Scientist: The target is a prolyl 4-hydroxylase alpha subunit Fe(2+) 2OG dioxygenase domain-containing protein from Adineta steineri: MDAKRIEPLHIVKYTSNQQMKPHFDWFTQPNLLKNGGQRVSTFITYLQANCSMGETEFLPIQFNKSLHEHFCDILICDENSDNSDIRFRPLPGNSIFWSNINELKQVEHLTYHSGRPPGENGYKIELNTWTRESSYSVLREK

The starting design is a 66-residue minibinder: RIHVIDENEPPFRVLFQALLRKLLRMIAEEDQALREAQGGPPKRKLRVEISLRDVIDFLRREARKL

Predicted complex (target, then binder):
Amino acid sequence: MDAKRIEPLHIVKYTSNQQMKPHFDWFTQPNLLKNGGQRVSTFITYLQANCSMGETEFLPIQFNKSLHEHFCDILICDENSDNSDIRFRPLPGNSIFWSNINELKQVEHLTYHSGRPPGENGYKIELNTWTRESSYSVLREK
Amino acid sequence: RIHVIDENEPPFRVLFQALLRKLLRMIAEEDQALREAQGGPPKRKLRVEISLRDVIDFLRREARKL
């Protein structure tokens, strides 16, 4: 029987100008790898949102109208040059899933992402689920 | 080989709604508690956690009510 590889589910509420600055979910600090190893995958589910912004932005992935125009119901599709990367709309009931690890067990650079602020009087509630490389254990050293 | 699929009010929809209400209540309660302690909106993002075990235990309790 496999031990559980899933971190405690993480529910986060963002309001107004609160954001998650650009980052990887991949851990760089060795201490964070001791129990369970690296974060292999991320699953974000939008539980509730009332906001003008609040997108999940993948900075390395360039928006390309010819490739992405069929997905404008889930992506921001504007022609402003200042917003040239992929931004997912925070639609309640939708989820985004990605692998933080490439085939070589290295960080997947395409997963550098941010959570943009919801905007004035806005809010967003997300459920984050991280899956680890191996099982968690509660260490009892006695 | 008999497979029964309930085509009406499937228990999965009821259980998902119960879980959603629980999760939203958890974050709303944290929001209220911080607002009372600080006298205003929280400066940091509100976070709560729930283990997968606790989610499963909650869903088992809700299923017994059906």

How does it sit?

Colleague: Its second strand pairs with the target's backbone at Leu9, Ile11 and Lys13, and the preceding loop reaches target Gln18. Its first helix covers target Ile11, Leu47 and Ile125, with binder Asp31 forming a salt bridge to target Lys13. All structures and binding effects here are computed estimates, untested by experiment.

Scientist: The first mutant combines p.Lys43Arg, p.Arg44Glu and p.Ile50Val. In the binder, Lys43 grazes target Gln18, Arg44 hydrogen-bonds to that glutamine through its backbone, and Ile50 pairs with and rests against target Leu9. Positive, negative or null for affinity?

Colleague: Negative, by prediction. No reliable bound arrangement emerges, and the charge reversal cannot be separated from the other changes.

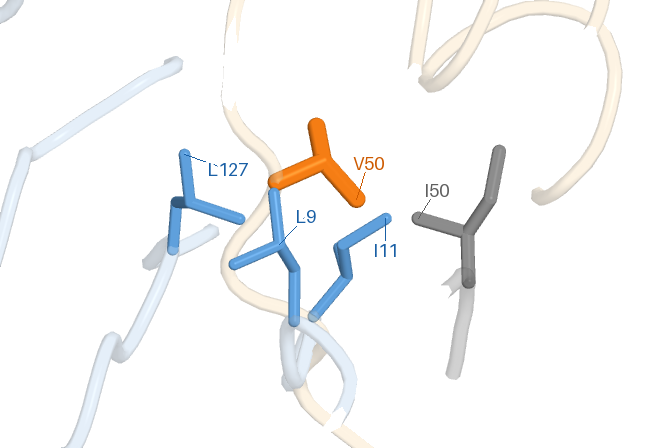
Binder p.Ile50Val, laid onto the earlier pose near target Leu9, Ile11 and Leu127, with the old side chain gray, the new one orange and target residues blue. In every panel, a dashed line is a polar contact in that particular model; the discussion ignores those that don't recur across predictions.

Scientist: Binder Leu24, in the first helix, contacts target Gln48 and Ile125. Binder Ile50 lies against target Leu9, which Val55 brushes from the binder's second helix. Briefly: p.Leu24Met, p.Ile50Trp and p.Val55Met, and binding?

Colleague: They are predicted to impair it, leaving the binder's position uncertain. Longer or bulkier side chains may crowd the interface.

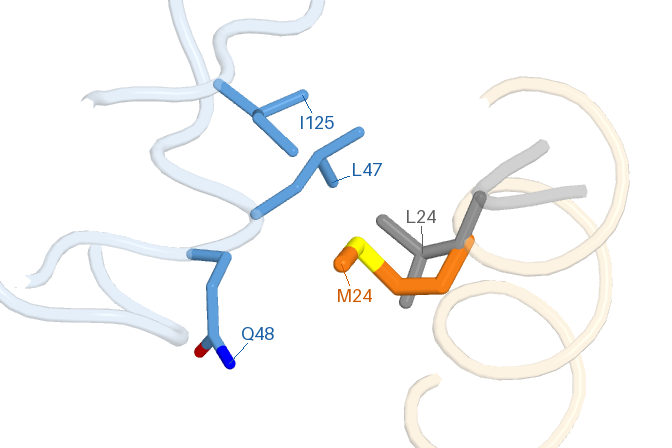
Binder p.Leu24Met near target Leu47, Gln48 and Ile125.

Scientist: The binder's helical Ile27 touches target Ile11, Lys13 and Ile125. Its loop residue Lys45 meets target Val12, Tyr14, Gln18 and Gln19, and its strand residue Leu46 pairs with target Lys13. Do p.Ile27Thr, p.Lys45Ser and p.Leu46Phe undermine what the running best does well?

Colleague: Yes, predicted binding is far worse, with no dependable placement. Helix, loop and strand all change together, so none takes the blame alone.

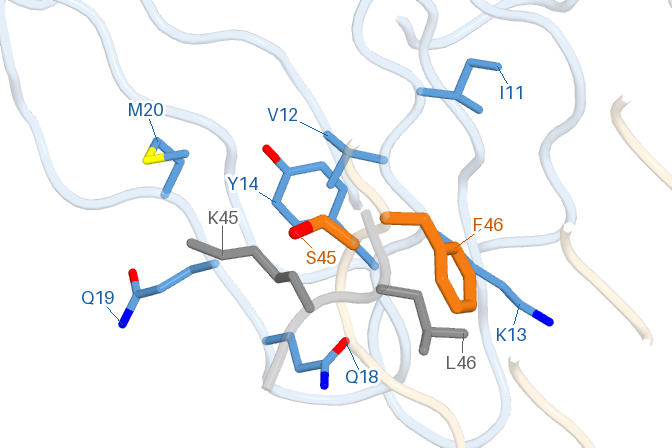
Binder p.Lys45Ser and p.Leu46Phe, laid onto the earlier pose near target Val12, Lys13, Tyr14 and Gln18.

Scientist: Binder Leu46 also leans its side chain on target Lys13. Is binding diminished in the p.Leu46Gln mutant?

Colleague: Yes, modelled binding is diminished, and the new contacts are unclear. A flexible, polar glutamine may support the strand less well.

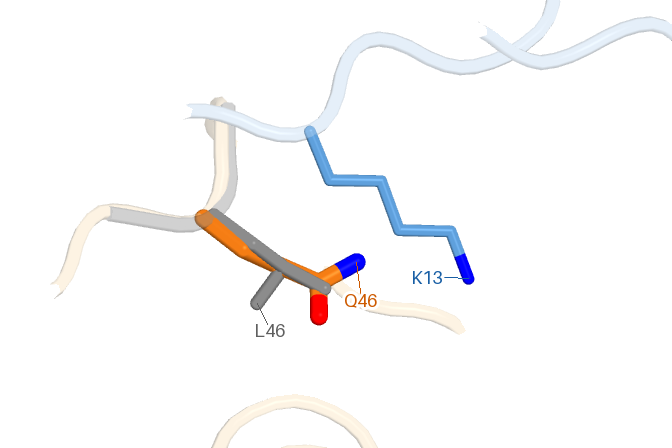
Binder p.Leu46Gln beside target Lys13.

Scientist: Binder Glu49, on the strand, touches target Pro8 and hydrogen-bonds to target His10. Binder Lys43 skims target Gln18, while Ile56 in the binder's second helix has no lasting contact. Do p.Lys43Gln, p.Glu49Trp and p.Ile56Trp sacrifice binding strength?

Colleague: Yes, predicted strength is sacrificed, and the complex is poorly defined. Losing glutamate's hydrogen bond is one possible cause.

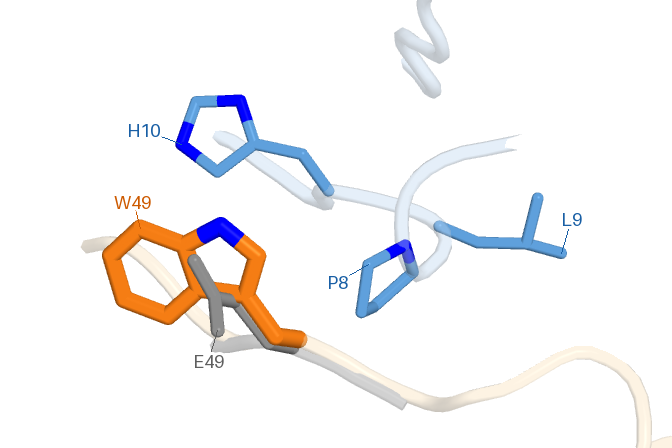
Binder p.Glu49Trp near target Pro8, Leu9 and His10.

Scientist: Binder Leu23, in the first helix, sits against target Ile11 and Leu47. Would you expect p.Leu23Phe to help engagement?

Colleague: No, predicted engagement is about the same. The ring keeps those contacts and reaches target Leu127, so this hydrophobic patch seems to accept extra bulk without rewarding it. The starting design remains the running best.

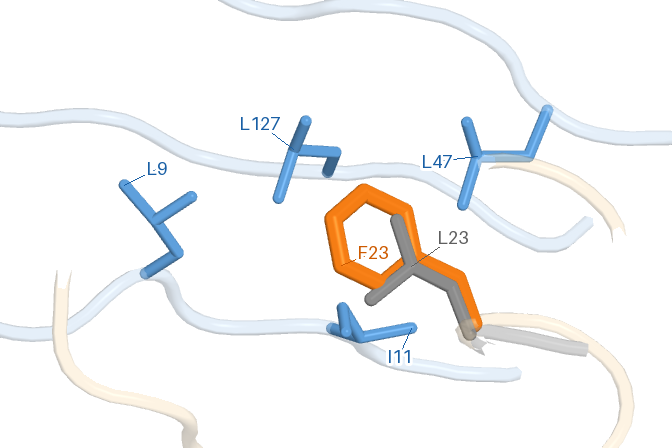
Binder p.Leu23Phe among target Leu9, Ile11, Leu47 and Leu127.

Scientist: Return to binder Ile50, paired with target Leu9. Rate p.Ile50Trp alone as positive, negative or null for affinity.

Colleague: Negative is the prediction, with no trustworthy docking. Tryptophan may be too bulky for this strand position.

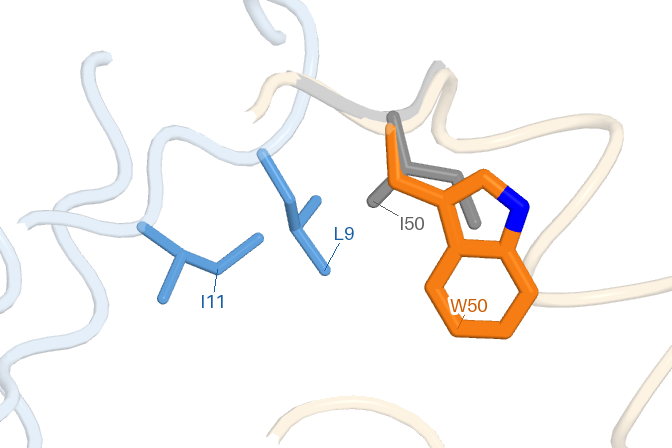
Binder p.Ile50Trp near target Leu9 and Ile11.

Scientist: Binder Leu24 reaches target Gln48 and Ile125. Briefly: p.Leu24Val and binding?

Colleague: It impairs predicted binding and leaves the placement unresolved. Valine is shorter and less suited to helices. The mutant carrying methionine here also fares worse, so leucine's particular shape may matter.

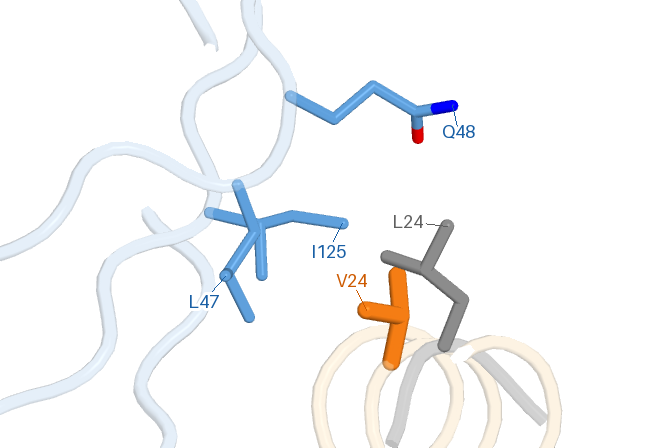
Binder p.Leu24Val, laid onto the earlier pose near target Leu47, Gln48 and Ile125.

Scientist: Binder Glu49 lies against target Pro8 and His10. Does p.Glu49Leu undermine the running best?

Colleague: Yes, it is computed to undermine binding, and no clear arrangement results. Leucine's side chain cannot hydrogen-bond to the histidine, which suggests a need for a polar acceptor and fits the tryptophan result at this position.

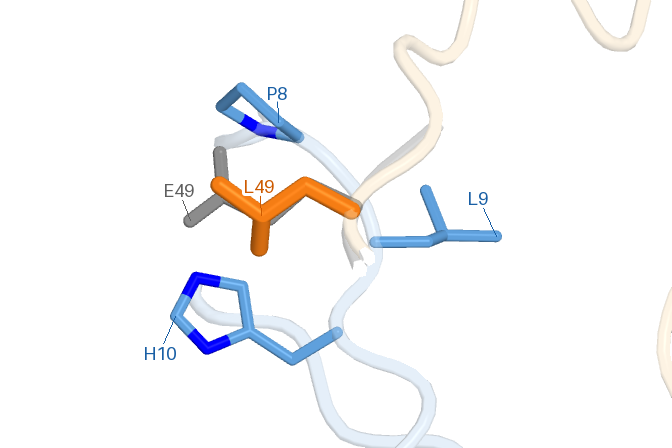
Binder p.Glu49Leu near target Pro8, Leu9 and His10.

Scientist: Consider binder Leu46 again, alongside target Lys13. Is binding diminished with p.Leu46Met?

Colleague: Yes, it is predicted to diminish, with the binder's location in doubt. Hydrophobicity alone is apparently not enough here; methionine, like glutamine, may be too flexible.

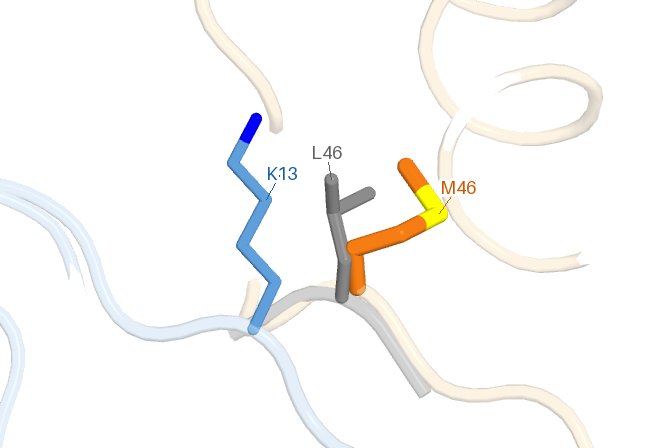
Binder p.Leu46Met beside target Lys13.

Scientist: Binder Lys45 rests on target Val12, Tyr14 and Gln18 and hydrogen-bonds to the backbone of target Gln19. Does p.Lys45Pro sacrifice binding strength?

Colleague: No, predicted strength improves, and this becomes the running best. Proline keeps only target Tyr14 and Gln18. Binder Met26 gains contact with target Ile11, while binder Leu46 and Val48 lose their packing against target Lys13 and Ile11, respectively. The contacts don't explain the gain; proline may stiffen the loop leading into the strand.

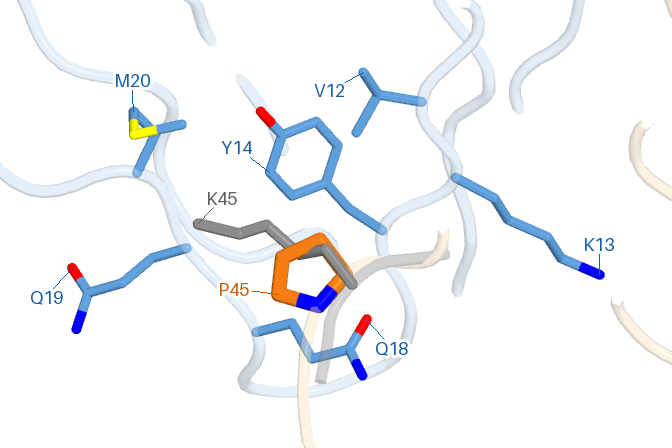
Binder p.Lys45Pro near target Val12, Tyr14, Gln18 and Gln19.

Scientist: Binder Arg53, in the second helix, has no consistent target contact. Would you expect p.Arg53Gln to help?

Colleague: No, modelled engagement seems unaffected. Glutamine finds no steady partner either, which probably explains why. The substitution is not carried forward.

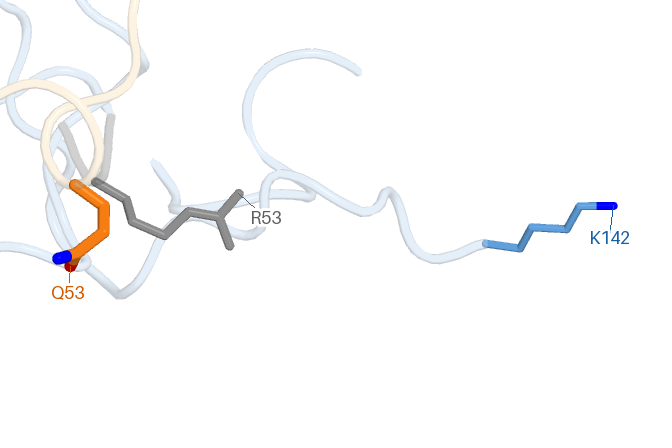
Binder p.Arg53Gln with target Lys142.

Scientist: In the running best, binder Ile50 meets target Leu9 only through backbone pairing. How does p.Ile50Trp rate for affinity in this setting?

Colleague: Negative again, the prediction says. The pairing survives, and binder Arg47 and Val55 gain target His10 and Leu9, respectively. However, binder Leu23 loses target Leu127 and binder Met26 loses target Ile11, so the large ring may disturb the first helix.

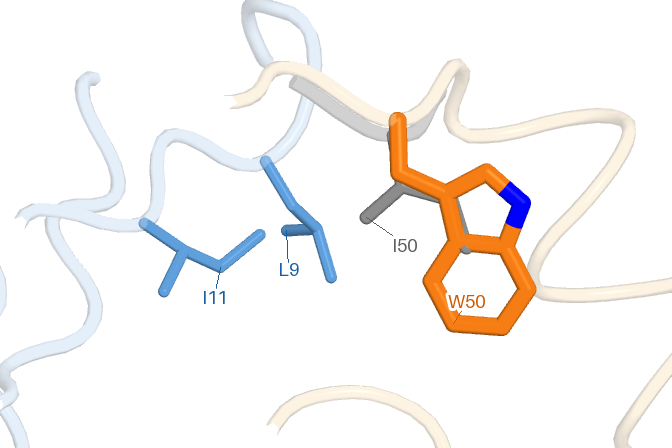
Binder p.Ile50Trp beside target Leu9 and Ile11.

Scientist: Binder Leu46 now holds target Lys13 by backbone pairing alone. Briefly: p.Leu46Val and binding?

Colleague: It greatly improves predicted binding and joins the proline in the running best. The pairing persists, binder Val48 regains its packing with target Ile11, and binder Arg47 touches and hydrogen-bonds to target His10, though binder Leu23 and Met26 lose target Leu127 and Ile11, respectively. Valine is compact and branches next to the backbone, so it probably steadies the strand better than leucine, glutamine or methionine.

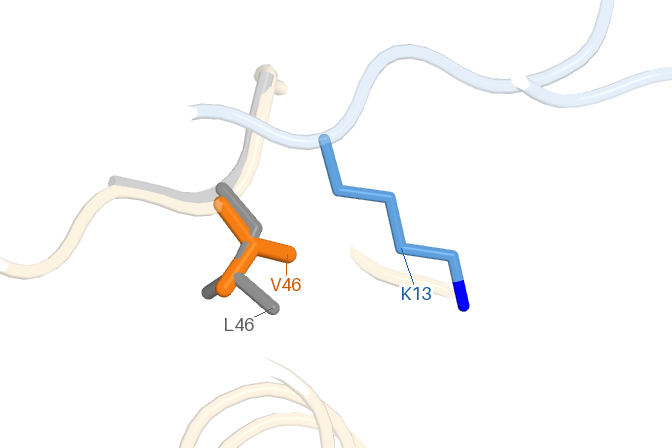
Binder p.Leu46Val beside target Lys13.

Scientist: Binder Glu7, in a loop, has no stable target contact. In the binder's helices, Leu20 touches target Leu47, and Leu52 touches target Ala3 and Ile6. Do p.Glu7Leu, p.Leu20Ala and p.Leu52Ala undermine the running best?

Colleague: No, they are predicted to build on it, and all are kept. Binder Leu7 makes a backbone hydrogen bond with target Gly93 and rests on target Ser95. Binder Val4 gains target Ile74 and Ile96, and binder Asn8 bonds to the backbone of target Pro92. Meanwhile, binder Ala20 only grazes target Leu47, binder Ala52 keeps just target Ile6, and binder Arg47 loses target His10. Better seating around the first strand may outweigh those losses, but no single substitution can be credited.

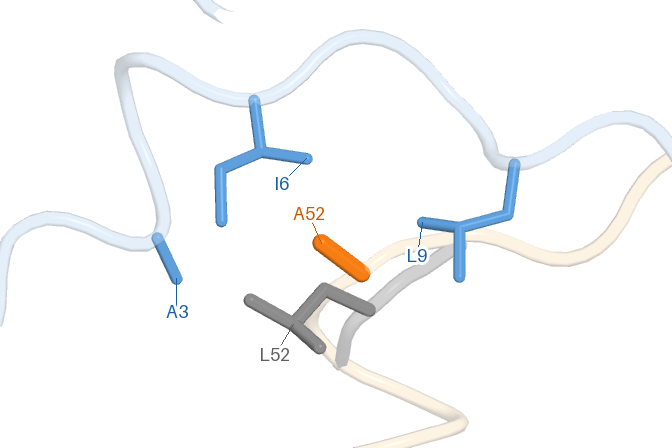
Binder p.Leu52Ala near target Ala3, Ile6 and Leu9.

Scientist: On that first strand, binder Val4 nestles among target Ile74, Phe88, Asn94 and Ile96. In the binder's loop, Pro42 bonds through its backbone to target Gln18, and Pro45 touches target Tyr14 and Gln18. Is binding diminished with p.Val4Trp, p.Pro42Gln and p.Pro45Thr?

Colleague: Yes, computed binding is diminished. Binder Trp4 touches only target Phe71 and Ile74, and binder Leu7 loses target Ser95. Binder Gln42 merely brushes target Gln18, while binder Thr45 keeps proline's contacts. An oversized ring, a looser loop or both could be responsible.

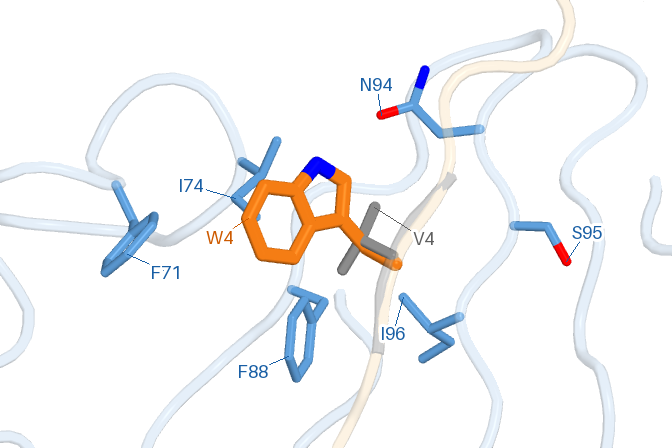
Binder p.Val4Trp near target Phe71, Ile74, Phe88 and Ile96.

Scientist: Binder His3, on the first strand, pairs with and lies against target Phe97. Binder Asn8 bonds to target Pro92, and binder Val46 pairs with target Lys13. Do p.His3Met, p.Asn8Tyr and p.Val46Tyr sacrifice binding strength?

Colleague: Yes, predicted strength falls sharply. Binder Met3 keeps histidine's contacts, and binder Tyr46 stays paired with target Lys13 and now leans on it. Binder Tyr8 moves its hydrogen bond to the backbone of target Leu47 and covers target Pro92 and Gly93, while binder Phe16 loses that glycine. Crowding there or losing valine could matter, but neither is isolated.

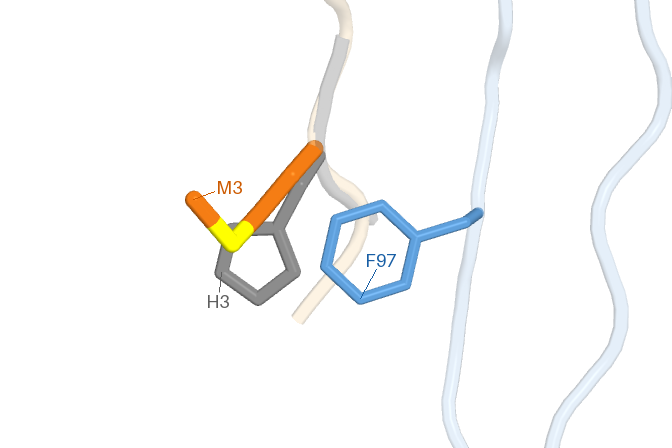
Binder p.His3Met beside target Phe97.

Scientist: Which design is best overall?

Colleague: The one carrying p.Glu7Leu, p.Leu20Ala, p.Lys45Pro, p.Leu46Val and p.Leu52Ala. Its interface is confidently modelled, and its predicted binding is far better than the starting design's. Its sequence is: RIHVIDLNEPPFRVLFQALARKLLRMIAEEDQALREAQGGPPKRPVRVEISARDVIDFLRREARKL

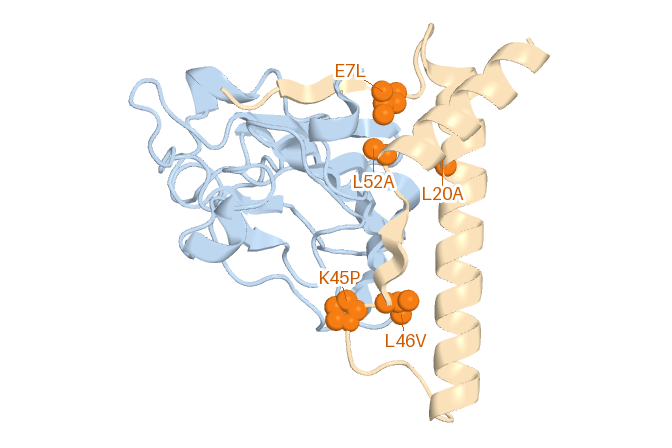
The whole final complex, with the target pale blue, the binder pale orange and side chains that differ from the start as orange spheres.

Scientist: So what does this target want from a binder?

Colleague: The predictions favor backbone pairing at two sites: the binder's second strand along target Leu9, Ile11 and Lys13, and its first strand and adjoining loop along target Gly93, Ser95 and Phe97. The binder's hydrophobic Phe16, Leu23, Leu24 and Ile27 cover the patch around target Ile11, Leu47 and Ile125, and its acidic Asp31 meets target Lys13.

On the binder, single substitutions point to a rigid proline at 45, a compact valine at 46, a hydrogen-bonding glutamate at 49, leucine at 24 and isoleucine at 50. Grouped substitutions give weaker support to valine at 4, leucine at 7 and asparagine at 8. The predictions disfavor long, flexible side chains at 46, tryptophan at 50, valine at 24 and hydrophobic replacements at 49, and, less certainly, aromatic rings at 4, 8 and 46. They seem to reward side chains that suit the local backbone more than those that simply add contact.